Researcher: The target is a carboxypeptidase regulatory-like domain-containing protein from Methylococcaceae: MKTQFQIILLIVTFLSGNAAFAESTALQPQAQGDITFVSGGVGLDEVDAIHSLKPNYNLHLLFAISSGKYLSDIEVAIFDKKGNGYLQAVSLGPFMLVNLKPGSYYVKAQLDGKAIKKKVTVTGHKATSVSFIWPHE

The starting antibody Fv, with heavy (HC) and light (LC) chains each numbered sequentially, is: VH: QVQLVQSGAELKKPGSSVKVSCKASGYDFDQSFHNWVKQAPGQGLEWIGRIYARIGLAHYNQDFKDKATLTVDKSTNTAYMELSSLRSEDTAVYYCARTILFTPSDWGQGTLVTVSS VL: DIQMTQSPSTLSASVGDRVTITCKASENIDDDLSWYQQKPGKAPKLLIYGADYLETGVPSRFSGSGSGTDFTLTISSLQPDDFATYYCGQQYGRVYTFGQGTKVEVK

In silico complex, binder last:
Amino acid sequence: MKTQFQIILLIVTFLSGNAAFAESTALQPQAQGDITFVSGGVGLDEVDAIHSLKPNYNLHLLFAISSGKYLSDIEVAIFDKKGNGYLQAVSLGPFMLVNLKPGSYYVKAQLDGKAIKKKVTVTGHKATSVSFIWPHE
Amino acid sequence: QVQLVQSGAELKKPGSSVKVSCKASGYDFDQSFHNWVKQAPGQGLEWIGRIYARIGLAHYNQDFKDKATLTVDKSTNTAYMELSSLRSEDTAVYYCARTILFTPSDWGQGTLVTVSS
Amino acid sequence: DIQMTQSPSTLSASVGDRVTITCKASENIDDDLSWYQQKPGKAPKLLIYGADYLETGVPSRFSGSGSGTDFTLTISSLQPDDFATYYCGQQYGRVYTFGQGTKVEVK
């Protein structure tokens, strides 16, 4: 009687263990003002989740070094030429997806000791994809 | 509306530690970066480090990595800086400041830490 | 670390003067430069960010210019409230650094 309860409890515990991934902030959409965003892509499950989320966002950012190694913990700021700030966050993986109103923006990504700043145009039709590639870590 | 209120002045002996608080209001603390800056008497500004409150990720000036520890308490919207192994050259006003576009923008009133033998 | 050098260290001026303060970076920092004003016993106040963007609530007599390594803060007509110490700071690198300061005092 007690042995069968222990077996059932272990099975329930294993099924409940998946809740830890559901609590990851890396794949939950977030907001700063009117701007929604999500970041992640550490591991294959997160890459698949990022891919499924891409259609909901009009700006797609990728962070890597030239060897092809993907980077995480990248500090990101998005602003316009007038200096108005729209987003300031840390990307928790190599992918960050952002929704912006159509317009022209600067995106600055900072890897330890070196920043890359790019001018991007966001439209209402197709997503804009931008890569930030450092020569090395 | 944006406010950063720091803890009061501290008088400390060499070899002790101190923890300075910076309570924030009027903005989204969790989505913000918080800087700490040292100003020794009659001297300029020296950046200690910053912390991203959402995940507790801190980056330090190399000169302070063995001196300062930055933490946050999201439940009270408070950033902390702890200074260890205090020496007389640690006597300074310490400021917290939140970042906008990587720039320390809104500053606390400062906390005087005096280390005297 | 990126070193920031301000000139002059001290500047004597009268109300109504045009005041110019310079800041030089030891390497290219694009436009990632800010200017601060500090009065005795007070925290620094942000005036200019991104080399030439005026912070909200800062009087239009303040302006910034420059990119790369050479930057300038200009006060077009000095007012009594503008006697203070001014600092530049760079946010290009991971380690933020400040200039040594420029004290603007009554002539």

Modeller: Every structure and outcome here comes from a prediction, not from a measurement.

Researcher: What do HC R54L, HC I100W and LC Y92K do?

Modeller: Computed binding goes up sharply, and this design becomes the running best. In CDR-H3, isoleucine only grazes target Q88, whereas tryptophan lies across G85, L87 and Q88. HC L54 trades arginine's hydrogen bonds to target T25 and Q30 for packing against T25, and LC K92 loses a backbone hydrogen bond to target Q110. The broad indole is a plausible source of the gain, though its effect is not isolated.

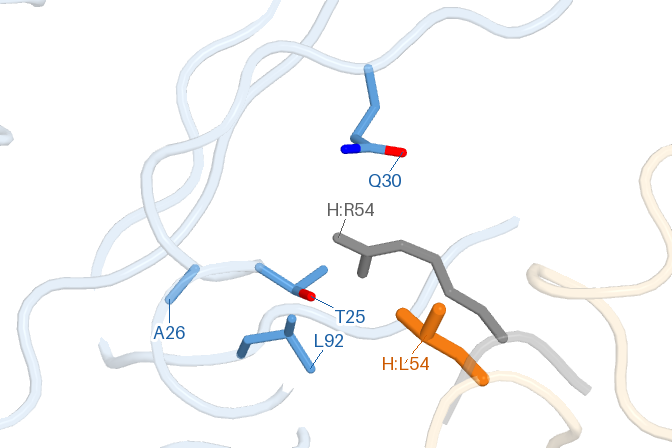
HC R54L near target T25, Q30 and L92, with the old side chain gray, the new one orange and target residues blue. The close-ups each come from a single predicted structure, whose polar contacts are dashed; the text counts only contacts that most of the models share.

Researcher: With those carried forward, what about HC W100Y and LC Y53F?

Modeller: That scores below the running best. HC Y100 hydrogen-bonds to the target's G85 backbone but no longer covers L87 and Q88. LC F53, in CDR-L2, still rests on the target loop around K82 and G83, so the reduced coverage at HC 100 seems the likelier cost.

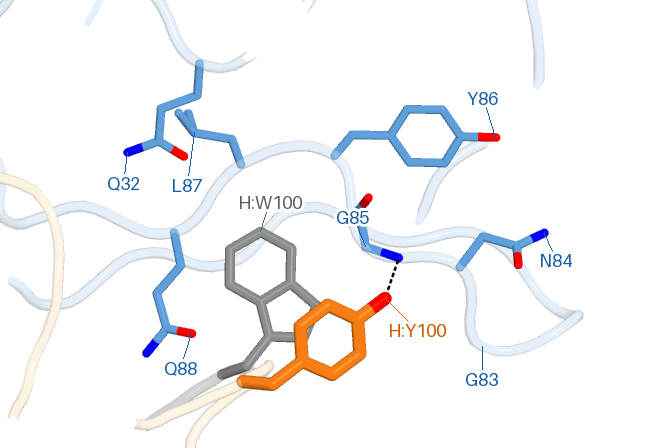
HC W100Y beside target G85, L87 and Q88.

Researcher: How do HC I55D and LC Y53L fare?

Modeller: The score is essentially unchanged, and neither is kept. HC 55, in CDR-H2, gives up only faint contact with target D73 and L92, although HC Y52 also loses its hydrogen bond to target V90. LC L53 settles against target F79, K81 and G83, suggesting that an aliphatic side chain can replace the ring there.

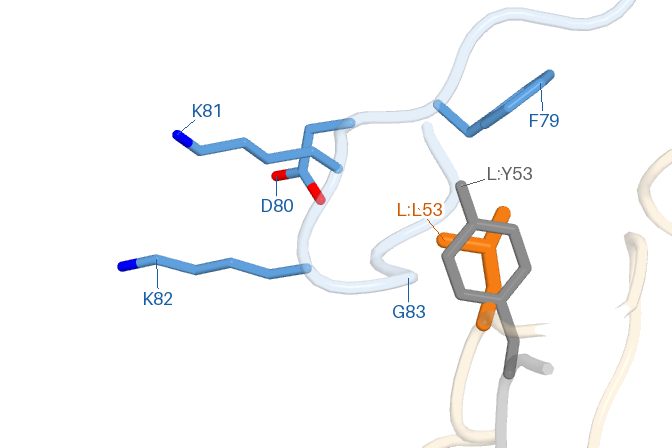
LC Y53L beside target F79, K81 and G83.

Researcher: And HC F33A, Y52L and F102H together?

Modeller: They score about level with the running best, which stays. In CDR-H1, HC A33 largely withdraws from target E75 and V90, but HC L52 touches both. HC H102 loses target E75 through A77 and the backbone bond to Q88, while keeping K108 and hydrogen-bonding to Q110. New hydrogen bonds from HC D28 to target Q32 and HC Q31 to target V90 may offset the losses.

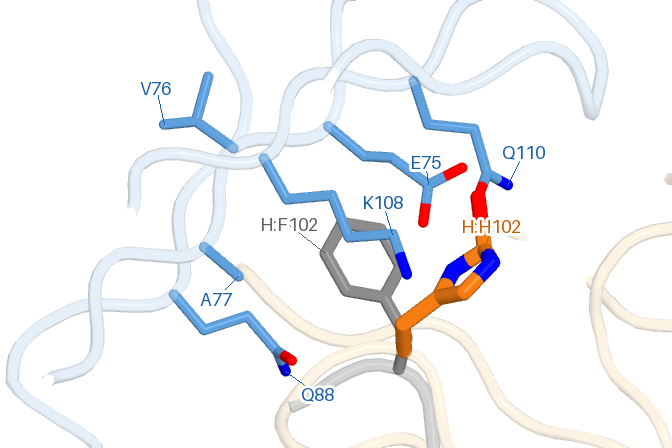
HC F102H among target E75, A77, K108 and Q110.

Researcher: What happens with HC D28T and W100I?

Modeller: Computed binding goes down steeply. Isoleucine again just brushes target Q88, leaving G85 and L87 uncovered, while HC 28 loses only marginal contact with target A31 and Q32. That points to tryptophan's surface area, although the threonine may contribute.

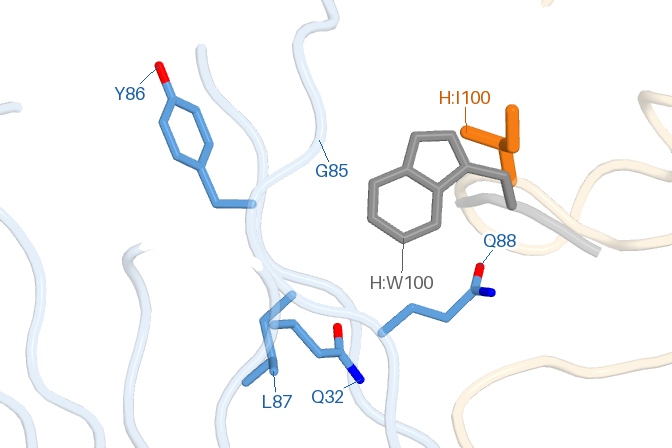
HC W100I near target G85, L87 and Q88.

Researcher: What if HC D28T comes with HC W100F?

Modeller: This design also scores far below the running best. Phenylalanine reaches target G85 but misses L87 and Q88, and HC T28 has no stable contact. An aromatic ring alone seems insufficient, with the caveat that both designs share the threonine.

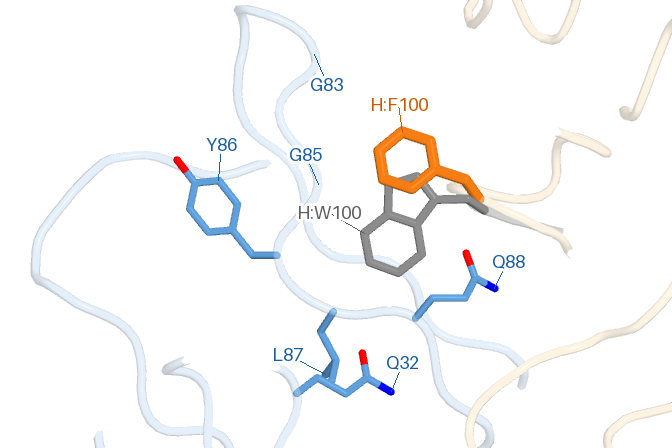
HC W100F alongside target G85 through Q88.

Researcher: What about LC Y49D and Y53S?

Modeller: The pair is inferior by the score. LC Y49, a framework residue, hydrogen-bonds to the target's G83 backbone, and LC Y53 leans on target K82 and G83. Neither short, polar replacement holds that loop. HC W100 also loses target L87, and HC L101 loses target F79, so the tyrosines may help position CDR-H3.

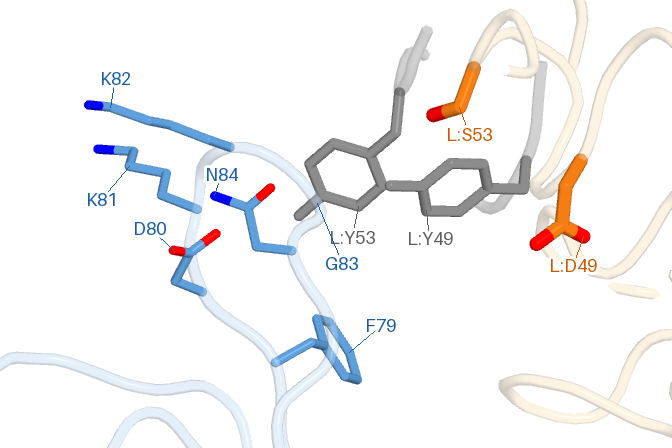
LC Y49D and Y53S facing target K81 through N84.

Researcher: And HC L101V with LC Y53W?

Modeller: Computed binding goes down. HC V101 keeps target F79 and the backbone hydrogen bond to Q88 but loses G85. LC W53 adds contact with target F79 and K81, including a hydrogen bond to the K81 backbone. Perhaps leucine's reach matters more than those additions, but the effects cannot be separated.

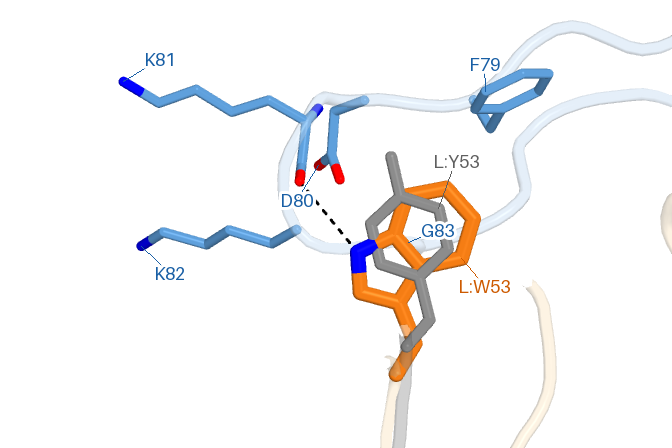
LC Y53W beside target F79 through G83.

Researcher: How do HC D28V and D30T compare?

Modeller: They score above the running best and are carried forward. Both sit in CDR-H1: HC V28 only skims target A31, and HC 30 has no steady contact before or after. Nearby HC Q31 gains a hydrogen bond to target Q32. Removing the negative charges may help this loop settle, but direct contacts explain little.

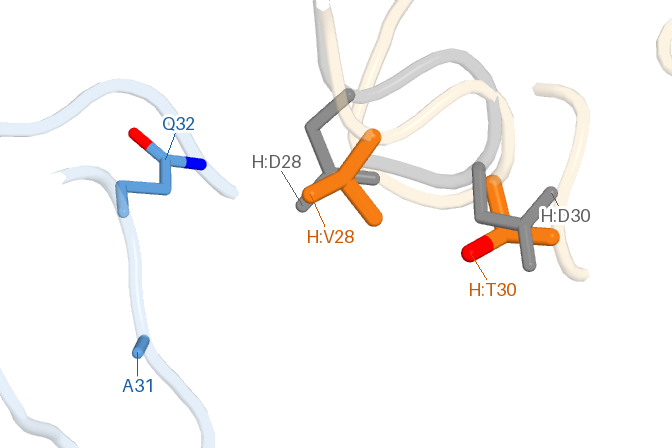
HC D28V and D30T near target A31 and Q32.

Researcher: What comes of HC R50S, Y52D and F102L?

Modeller: The design is far inferior by the score, and its placement on the target is too uncertain to read contacts from. The substitutions remove HC R50's salt bridge to target E75, HC Y52's ring against target V90, and HC F102's ring between target A77 and K108. Losing these together, while adding an acid near target E75, probably undermines the core.

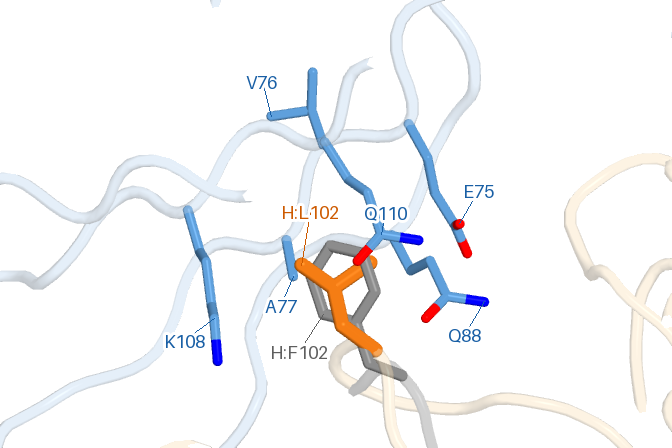
HC F102L with target E75, A77, K108 and Q110.

Researcher: What about HC T30D with W100Y?

Modeller: Computed binding drops a long way. HC Y100 bonds to the target's G85 backbone but loses tryptophan's packing, and HC F102 loses target V76 and its backbone bond to Q88. HC D30 makes no steady contact. The fall is larger than in the earlier tyrosine design, so the restored charge may add a cost, though the backgrounds differ.

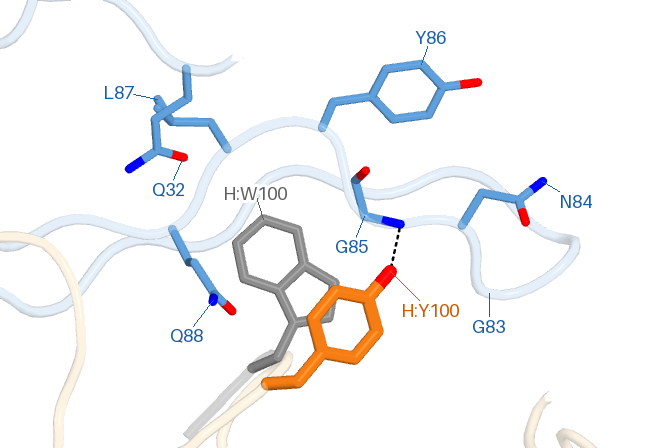
HC W100Y next to target G85, Y86, L87 and Q88.

Researcher: And HC Q31F with F102V?

Modeller: That lands far below the running best. HC F31 touches target Q30, Q32 and F37 but cannot make glutamine's side-chain hydrogen bonds. HC F102 spans target E75 through A77, K108 and Q110, whereas valine makes only glancing contacts. HC W100, HC L54 and LC Y49 also lose packing, which suggests a wider loosening.

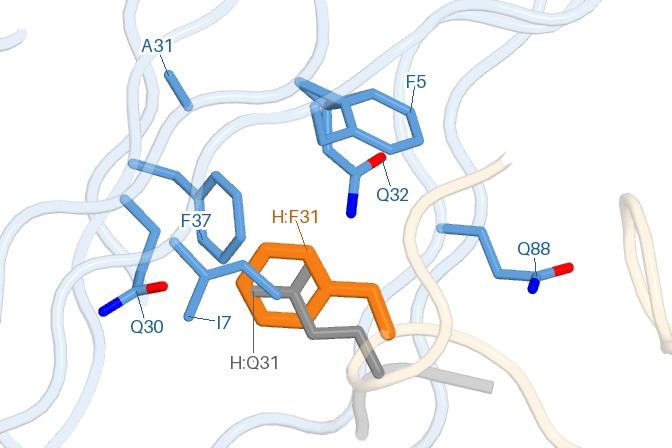
HC Q31F among target Q30, Q32 and F37.

Researcher: What do HC A53P and A58I do?

Modeller: This design is superior by the score and becomes the running best. Neither CDR-H2 position touches the target steadily before or after, though HC W100 gains contact with target Y86. Proline might stiffen the loop and isoleucine might improve internal packing, but the contacts do not establish a cause.

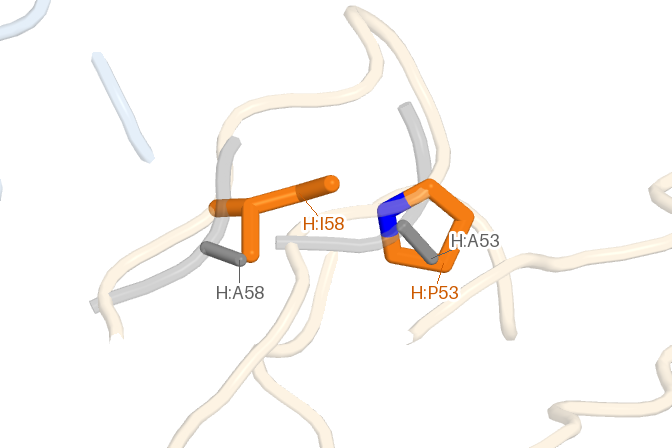
HC A53P and A58I, with no target residue close enough to draw.

Researcher: How about HC T99R and LC D32W?

Modeller: Computed binding goes down. In CDR-H3, HC 99 goes from slight contact to a salt bridge with target E75 and a hydrogen bond to Q110, but HC R50 loses its own bridge to that glutamate. In CDR-L1, LC W32 replaces a salt bridge to target K108 with packing against K108 and A115, and LC D31 loses its bridge to target K117. The original charge pairs appear to suit this surface better.

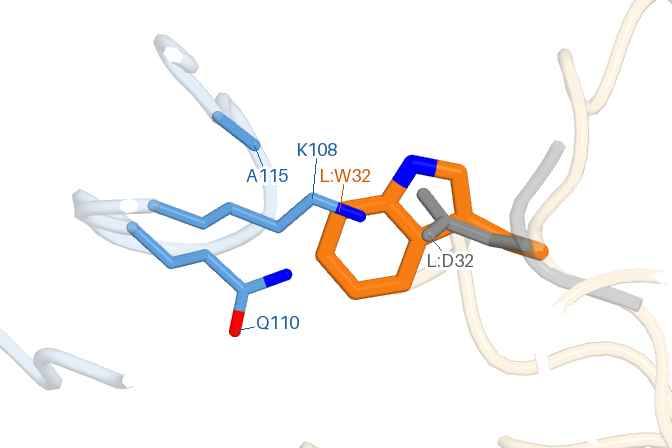
LC D32W beside target K108, Q110 and A115.

Researcher: What follows from HC I55H and W100N?

Modeller: The design scores below the running best. HC H55 keeps target L92 and adds a hydrogen bond to D73. Small, polar HC N100, however, only grazes target Q88, where tryptophan covers G85 through Q88. That loss probably outweighs the new bond.

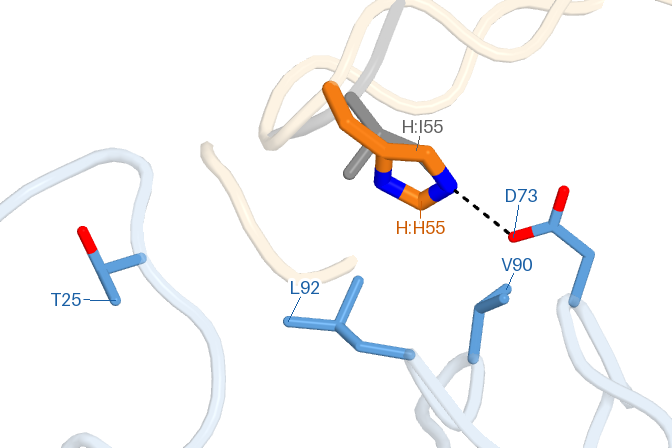
HC I55H near target D73 and L92.

Researcher: And HC F33K, L101E and F102Y?

Modeller: Computed binding falls sharply, and no reliable bound arrangement emerges. Beforehand, HC F33 rests on target E75 and V90, HC L101 on target G85, and HC F102 between target A77 and K108. Burying new charges and a hydroxyl in that core is plausibly costly, but no single substitution can be blamed.

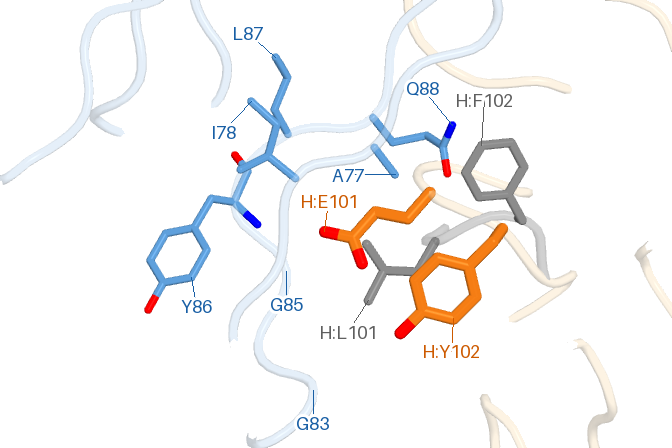
HC F102Y and L101E, laid onto the earlier design's pose, near target A77, G85 and Q88.

Researcher: Which design is best overall?

Modeller: The one carrying HC D28V, D30T, A53P, R54L, A58I and I100W, plus LC Y92K. It scores far above the start, with a confidently predicted interface: VH: QVQLVQSGAELKKPGSSVKVSCKASGYVFTQSFHNWVKQAPGQGLEWIGRIYPLIGLIHYNQDFKDKATLTVDKSTNTAYMELSSLRSEDTAVYYCARTWLFTPSDWGQGTLVTVSS VL: DIQMTQSPSTLSASVGDRVTITCKASENIDDDLSWYQQKPGKAPKLLIYGADYLETGVPSRFSGSGSGTDFTLTISSLQPDDFATYYCGQQKGRVYTFGQGTKVEVK

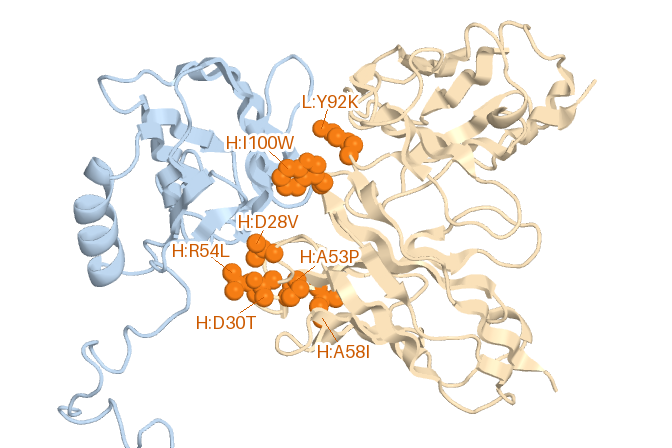
The final complex, with the target pale blue, the binder pale orange and side chains that differ from the start as orange spheres.

Researcher: What does this target want from a binder?

Modeller: The predictions favor a large, hydrophobic CDR-H3: HC W100 across target G85 through Q88, HC L101 beside it, and HC F102 against target E75 through A77, K108 and Q110. Around that core, they favor the charge pairs HC R50 with target E75, LC D32 with target K108, and LC D31 with target K117. They also favor hydrogen-bonding glutamine at HC 31, tyrosine at LC 49, and a ring or leucine at LC 53 for the target loop around G83. Neutral residues at HC 28 and 30, and HC P53 with I58, seem to help indirectly.

HC F33 and Y52 cover target V90, though alanine and leucine there are tolerated together with HC H102. Since substitutions come in groups, individual roles remain inferences, but the predictions argue against shrinking HC 100, putting a small aliphatic residue at HC 102, adding charge to the packed core, or giving up the salt bridges.